# Side-chain swaps in an antibody Fv against Dictyostelium putative thioredoxin-5

The binder covers a surface of Dictyostelium putative thioredoxin-5 that runs from the Trp-Cys-Gly-Pro-Cys motif, across a short helix and its adjoining loop, to a strand bearing charged side chains.

Target sequence: MYKEPKNESEYEAELKNAPVAVVYLTATWCGPCRAIAPVFTNISNAPENSKITFFKVDVDALKKLPVCESLQGVPTFIAYRNGEEQERFSGANKVALENMVKKLL

Starting Fv: VH: EVQLQQSGTVLARPGTSVKMSCKASGYTFTRYWIHWVKQRPGQGLEWIGSIYPLLGTTNYKQKFKGKAKLTAVTSASTAYMEVNSLTNEDSAVYYCTRNDFLKKLSYWGQGTLVTVSA VL: DIQMTQTTSSLSASLGDRVTIGCRASQDIFGAVNWYQQKPDGAVRLLIYYADNLASGVPSRFSGSGSGTHFSLTISNLEQEDIGTYFCHQHLNDIHTFGSGTKLEIK

This is the structural model for those sequences.
């Protein structure tokens, strides 16, 4: 299951409290986002990934976040440990997403 | 104002290496990818790779893996590209460019001309 | 790596003409394509982003279209300043590809 924070303050608080997190930055108008969304959802529901906190962030809804203001595009996936960015990639890349998740386990 | 200032023309011998720079200003250097693009005389644009300065993460087009090395020095807001084992095929103009949202390559350096001759 | 093919390497047209430049991806890229103009002096300018969006400051006579694997750039009412080479650019993921370019000359 993934979290979908309603606002910037909620996102920042939830991320701060997540020892390990994957953030999926998306937009409703994004074709590649629609292609990867089922993969992200399935990974977030997988029991083996239960230690990871998954976030879905709509960049238009939370546009004031620093991560959204400098974003190079969507979809973008970012891995965090204790609030520290570990890795990011962009694009509808299933293999890269699976590998990112495995590294965090 | 976003600006990318590249280092000057290089005349090099075959078999040597060249390291060129791309100094960035007008934005938060660590938060944006820098891309490098090759153009041989009379030829098209060829994407080489990219670097994310915050983490030092790099991506390379397959043909440039082991040939080009991308680095960044965040305290100097400067990205570097080193091209090794130079041959005549490496004679080109090399551009650095910074993406904008939606991976728009909106900001381009002026280019660095590298000429490799015996 | 995703291949981007521009089969027309050069194109000659008259002022006022409408021209279309094509670009083909080796796989579906979901509209993750931008178009650039390189002037004869080497300066590169973004024209179209994400298949069909006009970049800021670009004349409306430029337009983009396409989906899946086929994309095109259309220039209506050609002007002398449109001389240059036009490149498509795929950016579906972190590995990018330019097409080989289409040189446009005005007769």
């Amino acid at each position: 299951m993934y979290k979908e924070p309603k606002n910037e303050s909620e996102y920042e608080a939830e991320l701060k409290n997540a020892p390990v997190a994957v953030v999926y930055l998306t937009a409703t108008w994004c074709g590649p986002c629609r292609a990867i969304a089922p993969v992200f959802t399935n990974i977030s529901n997988a029991p083996e990934n239960s230690k990871i906190t998954f976030f879905k962030v709509d960049v238009d809804a939370l546009k004031k976040l620093p991560v959204c203001e400098s974003l190079q595009g969507v979809p973008t996936f970012i891995a965090y440990r204790n609030g520290e960015e570990q890795e990011r990639f962009s694009g509808a890349n299933k293999v890269a997403l699976e590998n990112m998740v495995k590294k965090l386990l | 104002e976003v600006q990318l200032q590249q280092s000057g023309t290089v005349l090099a011998r075959p078999g040597t290496s060249v390291k060129m720079s791309c100094k960035a200003s007008g934005y938060t250097f660590t938060r944006y990818w820098i891309h490098w693009v090759k153009q041989r005389p009379g030829q098209g644009l060829e994407w080489i790779g990219s670097i994310y300065p915050l983490l030092g993460t790099t991506n390379y087009k397959q043909k440039f893996k082991g040939k080009a090395k991308l680095t960044a020095v965040t305290s100097a807001s400067t990205a570097y590209m080193e091209v090794n084992s130079l041959t005549n095929e490496d004679s080109a103009v090399y551009y650095c460019t910074r993406n904008d949202f939606l991976k728009k390559l909106s900001y381009w350096g002026q280019g660095t001309l590298v000429t490799v001759s015996a | 790596d995703i291949q981007m093919t521009q089969t027309t390497s050069s194109l000659s047209a008259s002022l006022g003409d409408r021209v279309t430049i094509g670009c083909r991806a080796s796989q579906d890229i979901f509209g993750a394509v931008n178009w650039y103009q390189q002037k004869p002096d080497g300066a590169v300018r973004l024209l179209i982003y994400y298949a069909d969006n006009l970049a800021s400051g670009v004349p409306s006579r430029f337009s983009g279209s396409g989906s899946g694997t086929h994309f095109s750039l259309t220039i209506s009412n050609l002007e002398q300043e449109d001389i240059g080479t036009y490149f498509c650019h795929q950016h579906l993921n972190d590995i990018h590809t330019f097409g080989s370019g289409t040189k446009l000359e005005i007769k």

Numbering is sequential along each chain. All structures and effects come from computational prediction, and none has been confirmed by experiment. A script chooses the swaps, and each candidate is built on, and compared with, the best design so far. Binder residues are labelled heavy-chain or light-chain.

## Heavy-chain Y32F and K104N

For heavy-chain Y32F with K104N, the predicted outcome is a gain of affinity. Heavy-chain Phe32 rests on target Ser70, as the tyrosine does. Heavy-chain Lys104 has no steady partner, whereas Asn104 hydrogen-bonds to the backbone of target Gln72. Heavy-chain Phe101 gains a backbone bond to target Leu71, while heavy-chain Lys103 loses its hydrogen bonds. Neither swap can be credited alone, and both are carried forward.

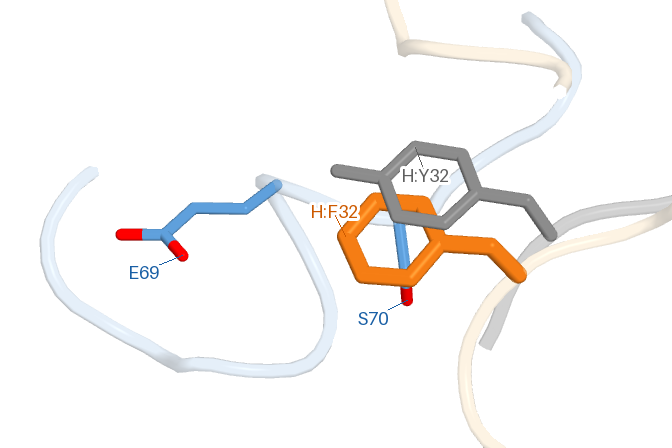
Heavy-chain Y32F near target Glu69 and Ser70, with the old side chain gray, the new one orange and target residues blue. Here and below, any dashes link polar atoms that lie close in one sampled model; the text follows the consensus of the predictions, so the two can differ.

## Heavy-chain F32Y, N99R and F101N

Should heavy-chain F32Y, N99R and F101N be made, recognition is expected to deteriorate sharply. Heavy-chain residues 32 and 99 keep their contacts with target Ser70 and Gln72. Heavy-chain Phe101, however, lies among target Trp29, Val59, Leu71, Gly73 and Val74, and the smaller, polar asparagine only grazes Glu69 and Leu71. Vacating this nonpolar site is a plausible cause, though the swap is not isolated. The candidate is discarded.

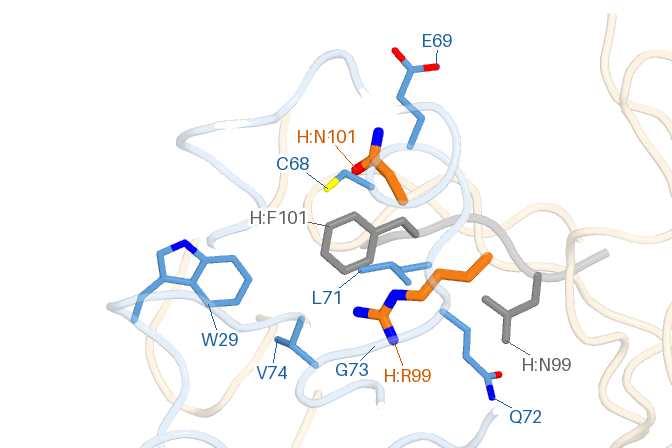
Heavy-chain F101N and N99R with target Trp29, Leu71, Gln72, Gly73 and Val74.

## Heavy-chain W33Y

The heavy-chain W33Y mutant shows enhanced predicted binding. Both rings lie against target Gln72 and Arg88, but with tyrosine present, heavy-chain Asn99 gains hydrogen bonds to the backbone of target Ser70 and Leu71. The smaller ring may let the neighbouring loop settle more closely. This becomes the best design so far.

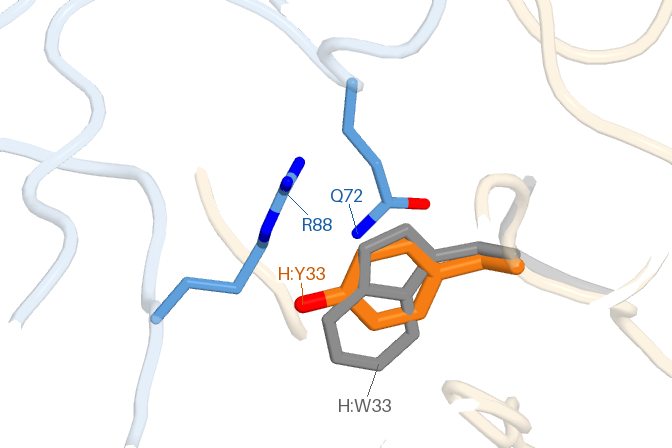
Heavy-chain W33Y beside target Gln72 and Arg88.

## Heavy-chain L102R and light-chain A55Q

For heavy-chain L102R with light-chain A55Q, the predicted outcome is a large loss of affinity. Heavy-chain residue 102 stays against target Trp29, and light-chain residue 55 has no steady target contact in either form. Heavy-chain Asn99 loses its bond to target Ser70, which hardly explains so large a drop. The pair is not kept.

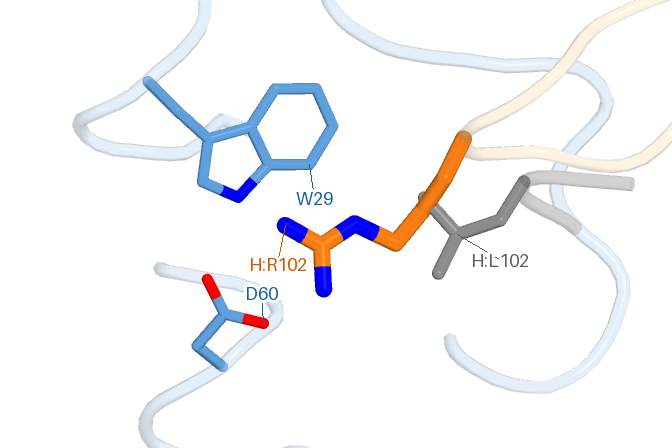
Heavy-chain L102R near target Trp29 and Asp60.

## Heavy-chain Y33F and H35K, light-chain Y50F

With heavy-chain Y33F and H35K and light-chain Y50F, recognition is expected to deteriorate greatly. The principal contacts survive: heavy-chain residue 33 meets target Gln72 and Arg88, heavy-chain residue 35 hydrogen-bonds to Gln72, and light-chain residue 50 meets Trp29. Removing the hydroxyls or enclosing a lysine charge could be costly, but the contacts do not identify a cause. None of the swaps is retained.

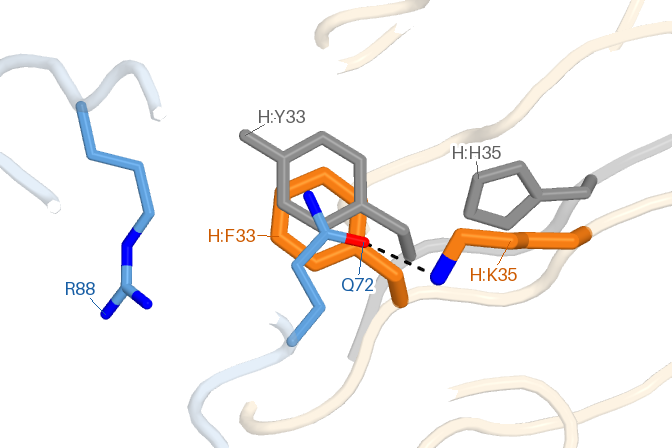
Heavy-chain Y33F and H35K beside target Gln72 and Arg88.

## Heavy-chain L102R

In the heavy-chain L102R single mutant, predicted binding is essentially preserved. The leucine's contact with target Trp29 gives way to a salt bridge with target Asp60, apparently an even trade. The earlier large loss therefore seems to involve light-chain A55Q, alone or in combination. The best design so far is unchanged.

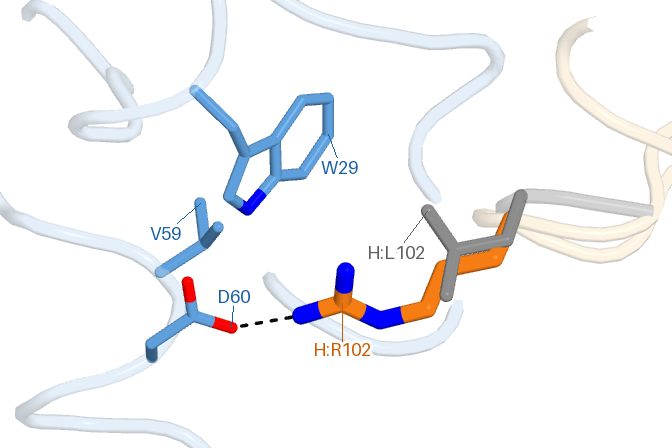
Heavy-chain L102R with target Trp29, Val59 and Asp60.

## Heavy-chain K103D

For heavy-chain K103D, the predicted outcome is a loss of affinity. The lysine has no steady contact, whereas the aspartate touches target Gln72 and forms a backbone-to-backbone hydrogen bond with it. These additions do not explain the loss, although burying a carboxylate may cost more than they return. Lysine stays.

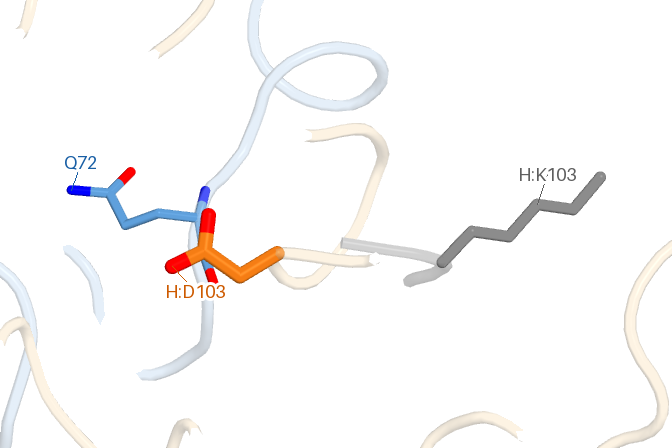
Heavy-chain K103D near target Gln72, with the old binder laid onto the new pose.

## Heavy-chain L102R, light-chain F30L and H91I

Should heavy-chain L102R join light-chain F30L and H91I, recognition is expected to improve. Heavy-chain Arg102 again trades target Trp29 for a salt bridge with Asp60. Light-chain Leu30 keeps the phenylalanine's contact with target Pro32 but not Gly31, and light-chain Ile91 gives up the histidine's faint touch on Gln72. Light-chain Tyr49 now meets Trp29, while heavy-chain Asn99 loses its bonds to the target backbone. Since L102R alone is neutral, the gain probably requires one or both light-chain swaps. All three are carried forward.

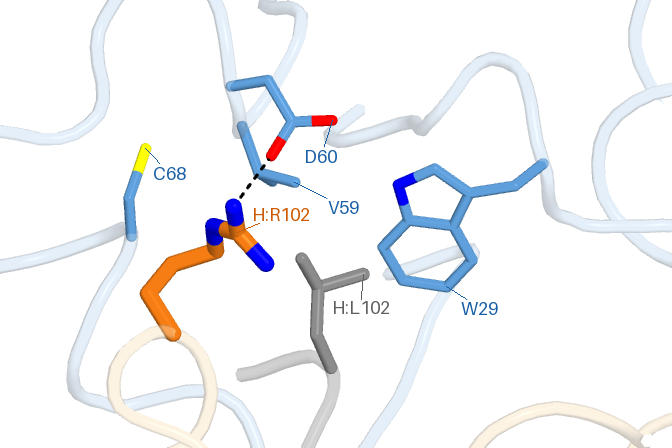
Heavy-chain L102R with target Trp29, Val59, Asp60 and Cys68, the old binder laid onto the new pose.

## Heavy-chain R31V, L55A and R102G

The heavy-chain R31V, L55A and R102G mutant shows greatly diminished predicted binding. Heavy-chain Val31 engages target Glu69 and the Ser70 backbone, where the arginine makes little contact. However, heavy-chain Ala55 cannot reach target Glu85 and Glu87, and heavy-chain Gly102 forfeits the Asp60 salt bridge. Heavy-chain His35 also loses its bond to target Gln72. The shortened side chains may together remove too much support, and the candidate is dropped.

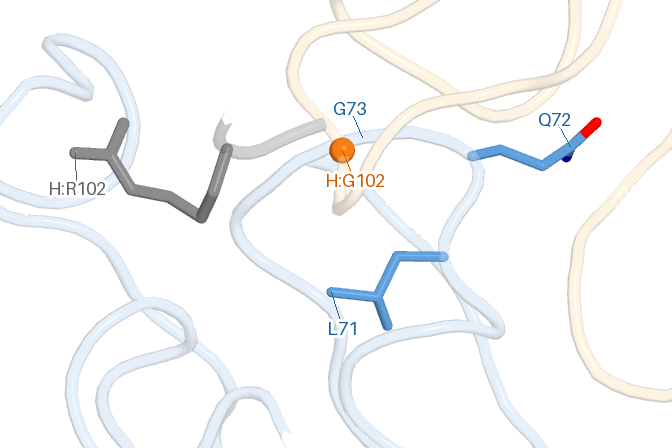
Heavy-chain R102G near target Leu71, Gln72 and Gly73, with the old binder laid onto the new pose.

## Heavy-chain S50Y and light-chain L92Q

For heavy-chain S50Y with light-chain L92Q, the predicted outcome is a loss of affinity. Heavy-chain Tyr50 rests on target Gln72, which the serine scarcely reaches. Light-chain Gln92 abandons the leucine's contact with target Pro32 and only brushes Ser90, Gly91 and Ala92. A nonpolar side chain plausibly suits the proline ring better, though either swap could be responsible. Neither is kept.

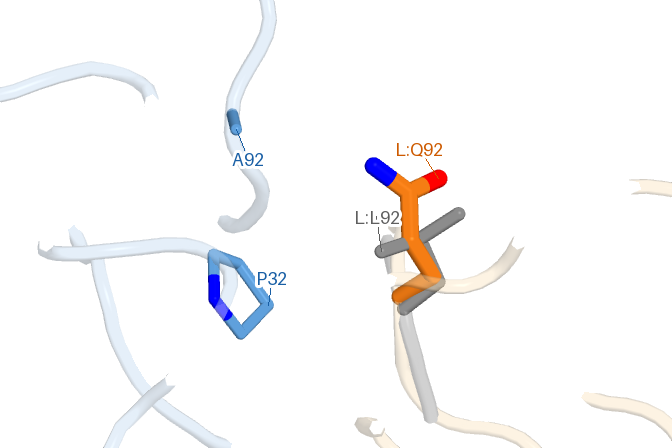
Light-chain L92Q with target Pro32 and Ala92.

## Heavy-chain R31K

Should heavy-chain R31K be made, recognition is expected to continue about unaltered. The arginine skims target Pro66 and Ser70, and the lysine only Ser70. Exchanging similar charges at a lightly engaged position appears to matter little. Arginine remains.

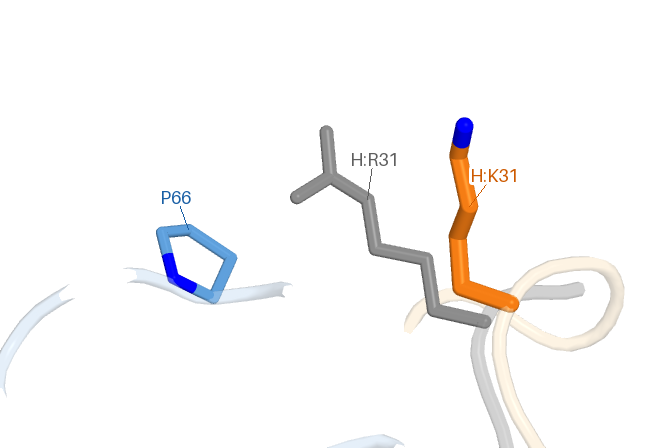
Heavy-chain R31K near target Pro66.

## Heavy-chain L55I and N99Q

In the heavy-chain L55I and N99Q mutant, predicted binding is strongly diminished. Heavy-chain Ile55 loses the leucine's contacts with target Glu85 and Glu87, while heavy-chain Gln99 gains a bond to the Gln72 backbone that the asparagine lacks. The binder shifts, pulling heavy-chain Phe32 from target Glu69 and Ser70 and heavy-chain Tyr33 from Arg88. Altered branching or added length could each disturb the fit. The pair is discarded.

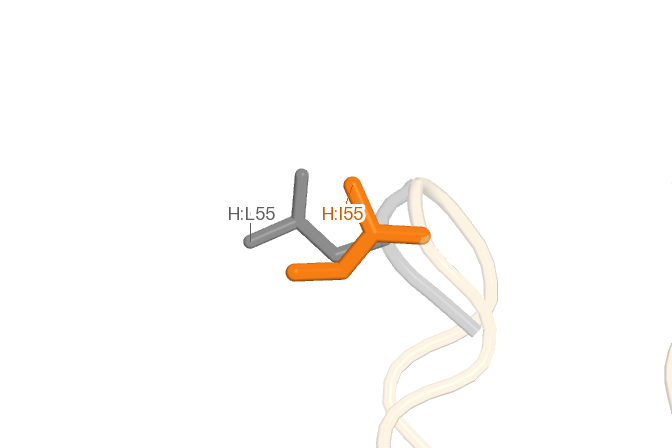
Heavy-chain L55I, with the old binder laid onto the new pose and no target residue close enough to draw.

## Heavy-chain S50T and L55F, light-chain L30M

For heavy-chain S50T and L55F with light-chain L30M, the predicted outcome is a large loss of affinity. Heavy-chain residue 50 still only grazes target Gln72, and light-chain residue 30 still meets Pro32. Heavy-chain Phe55 adds target Gln86 to the leucine's partners, Glu85 and Glu87. The contacts leave the loss unexplained, and the swaps are set aside.

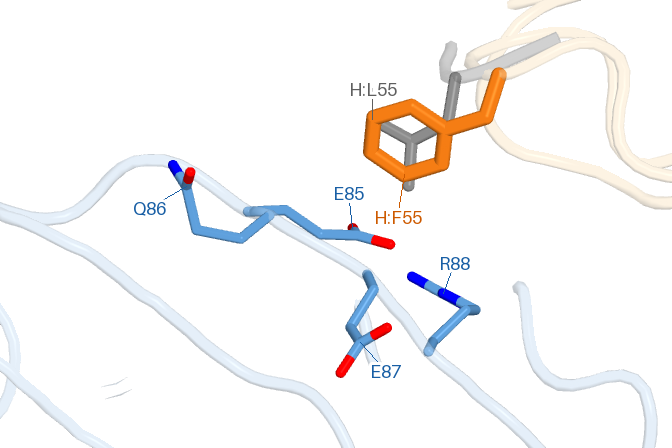
Heavy-chain L55F along target Glu85, Gln86, Glu87 and Arg88.

## Heavy-chain D100E and light-chain Y49V

With heavy-chain D100E and light-chain Y49V, recognition is expected to stay much the same. Either acid at heavy-chain position 100 lies just within reach of target Glu69. Light-chain Val49 loses the tyrosine's contact with target Trp29, suggesting that this framework contact is dispensable here. The best design so far stands.

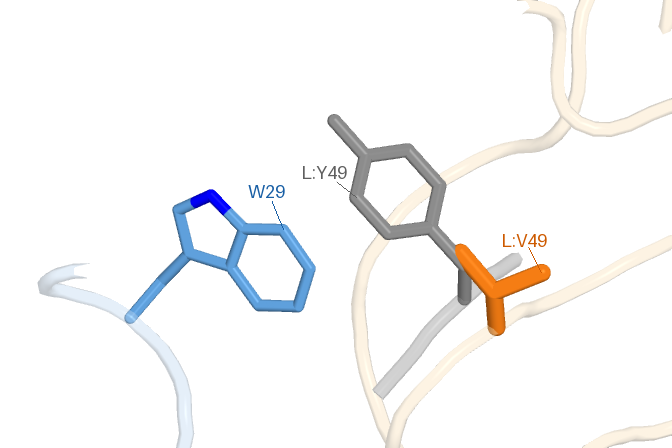
Light-chain Y49V beside target Trp29.

## Heavy-chain D100V and light-chain N93D

The heavy-chain D100V and light-chain N93D mutant shows enhanced predicted binding. Heavy-chain Val100 has no steady contact, but it removes a negative charge near target Glu69. Light-chain Asp93, like the asparagine, only brushes target Ser90 and Gly91. Heavy-chain Asn99 regains its bonds to the backbone of target Ser70 and Leu71. Relief of charge repulsion would fit this result and the neutral candidate containing D100E, although neither swap is isolated. Both are carried forward.

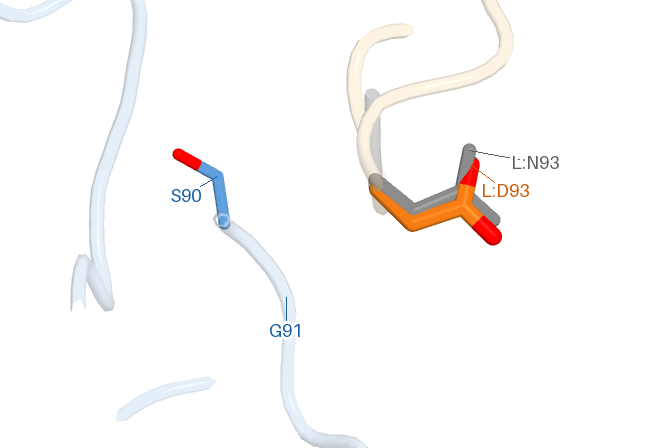
Light-chain N93D near target Ser90 and Gly91.

## Light-chain Y50K

For light-chain Y50K, the predicted outcome is a large loss of affinity. Light-chain Tyr50 lies against target Trp29, Gly73 and Val74 and hydrogen-bonds to the Val74 backbone. With lysine, the complex cannot be placed reliably, so its contacts are unknown. A flexible, charged side chain is presumably a poor substitute for the ring on this nonpolar patch. Tyrosine stays.

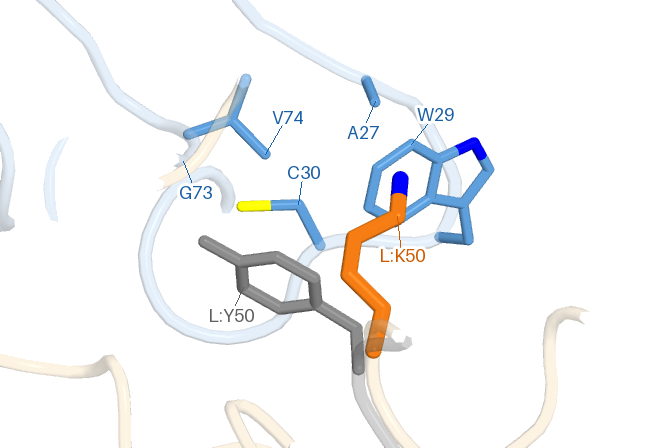
Light-chain Y50K near target Trp29, Gly73 and Val74, with the variant laid onto the earlier design's pose.

## The resulting design

The overall best design carries heavy-chain Y32F, W33Y, D100V, L102R and K104N, and light-chain F30L, H91I and N93D. Its predicted binding is far better than that of the starting Fv, and its interface is modelled with confidence.

Final Fv: VH: EVQLQQSGTVLARPGTSVKMSCKASGYTFTRFYIHWVKQRPGQGLEWIGSIYPLLGTTNYKQKFKGKAKLTAVTSASTAYMEVNSLTNEDSAVYYCTRNVFRKNLSYWGQGTLVTVSA VL: DIQMTQTTSSLSASLGDRVTIGCRASQDILGAVNWYQQKPDGAVRLLIYYADNLASGVPSRFSGSGSGTHFSLTISNLEQEDIGTYFCHQILDDIHTFGSGTKLEIK

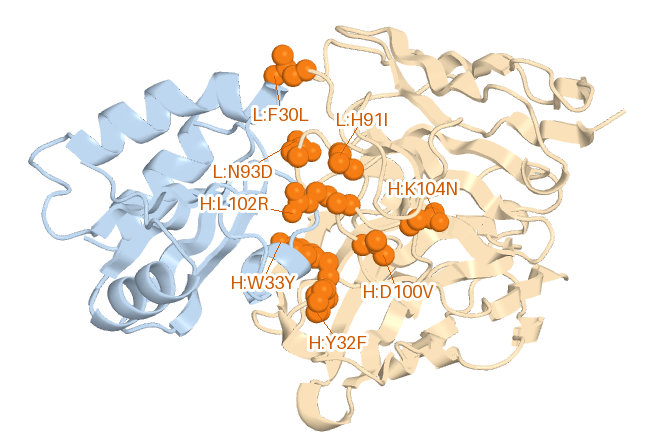
The whole final complex, with the target pale blue, the binder pale orange and side chains that differ from the start as orange spheres.

## What the predictions favor

The predictions favor aromatic rings against the nonpolar patch around target Trp29 and Gly73, supplied by heavy-chain Phe101 and light-chain Tyr50. Nearby, light-chain Leu30 and Leu92 cover target Pro32. Heavy-chain Arg102 pairs with target Asp60, although alone it performs no better than leucine.

Along the target's Ser70 to Gln72 segment, the favored arrangement has heavy-chain Asn99 bonding to the backbone and heavy-chain His35 and light-chain Asp94 bonding to Gln72. Tyrosine is preferred to tryptophan at heavy-chain position 33, against Gln72 and Arg88. On the target strand, heavy-chain Tyr52 hydrogen-bonds to Glu85 and Arg88, and heavy-chain Leu55 spans Glu85 to Glu87. Every candidate replacing that leucine fares much worse, though always with other swaps present.

The predictions argue against lysine at light-chain position 50 and aspartate at heavy-chain position 103. More tentatively, they disfavor a small polar residue at heavy-chain position 101, glutamine at light-chain positions 55 and 92, and an acid near target Glu69. Added contacts alone are a poor guide, since several candidates gain them while losing predicted affinity.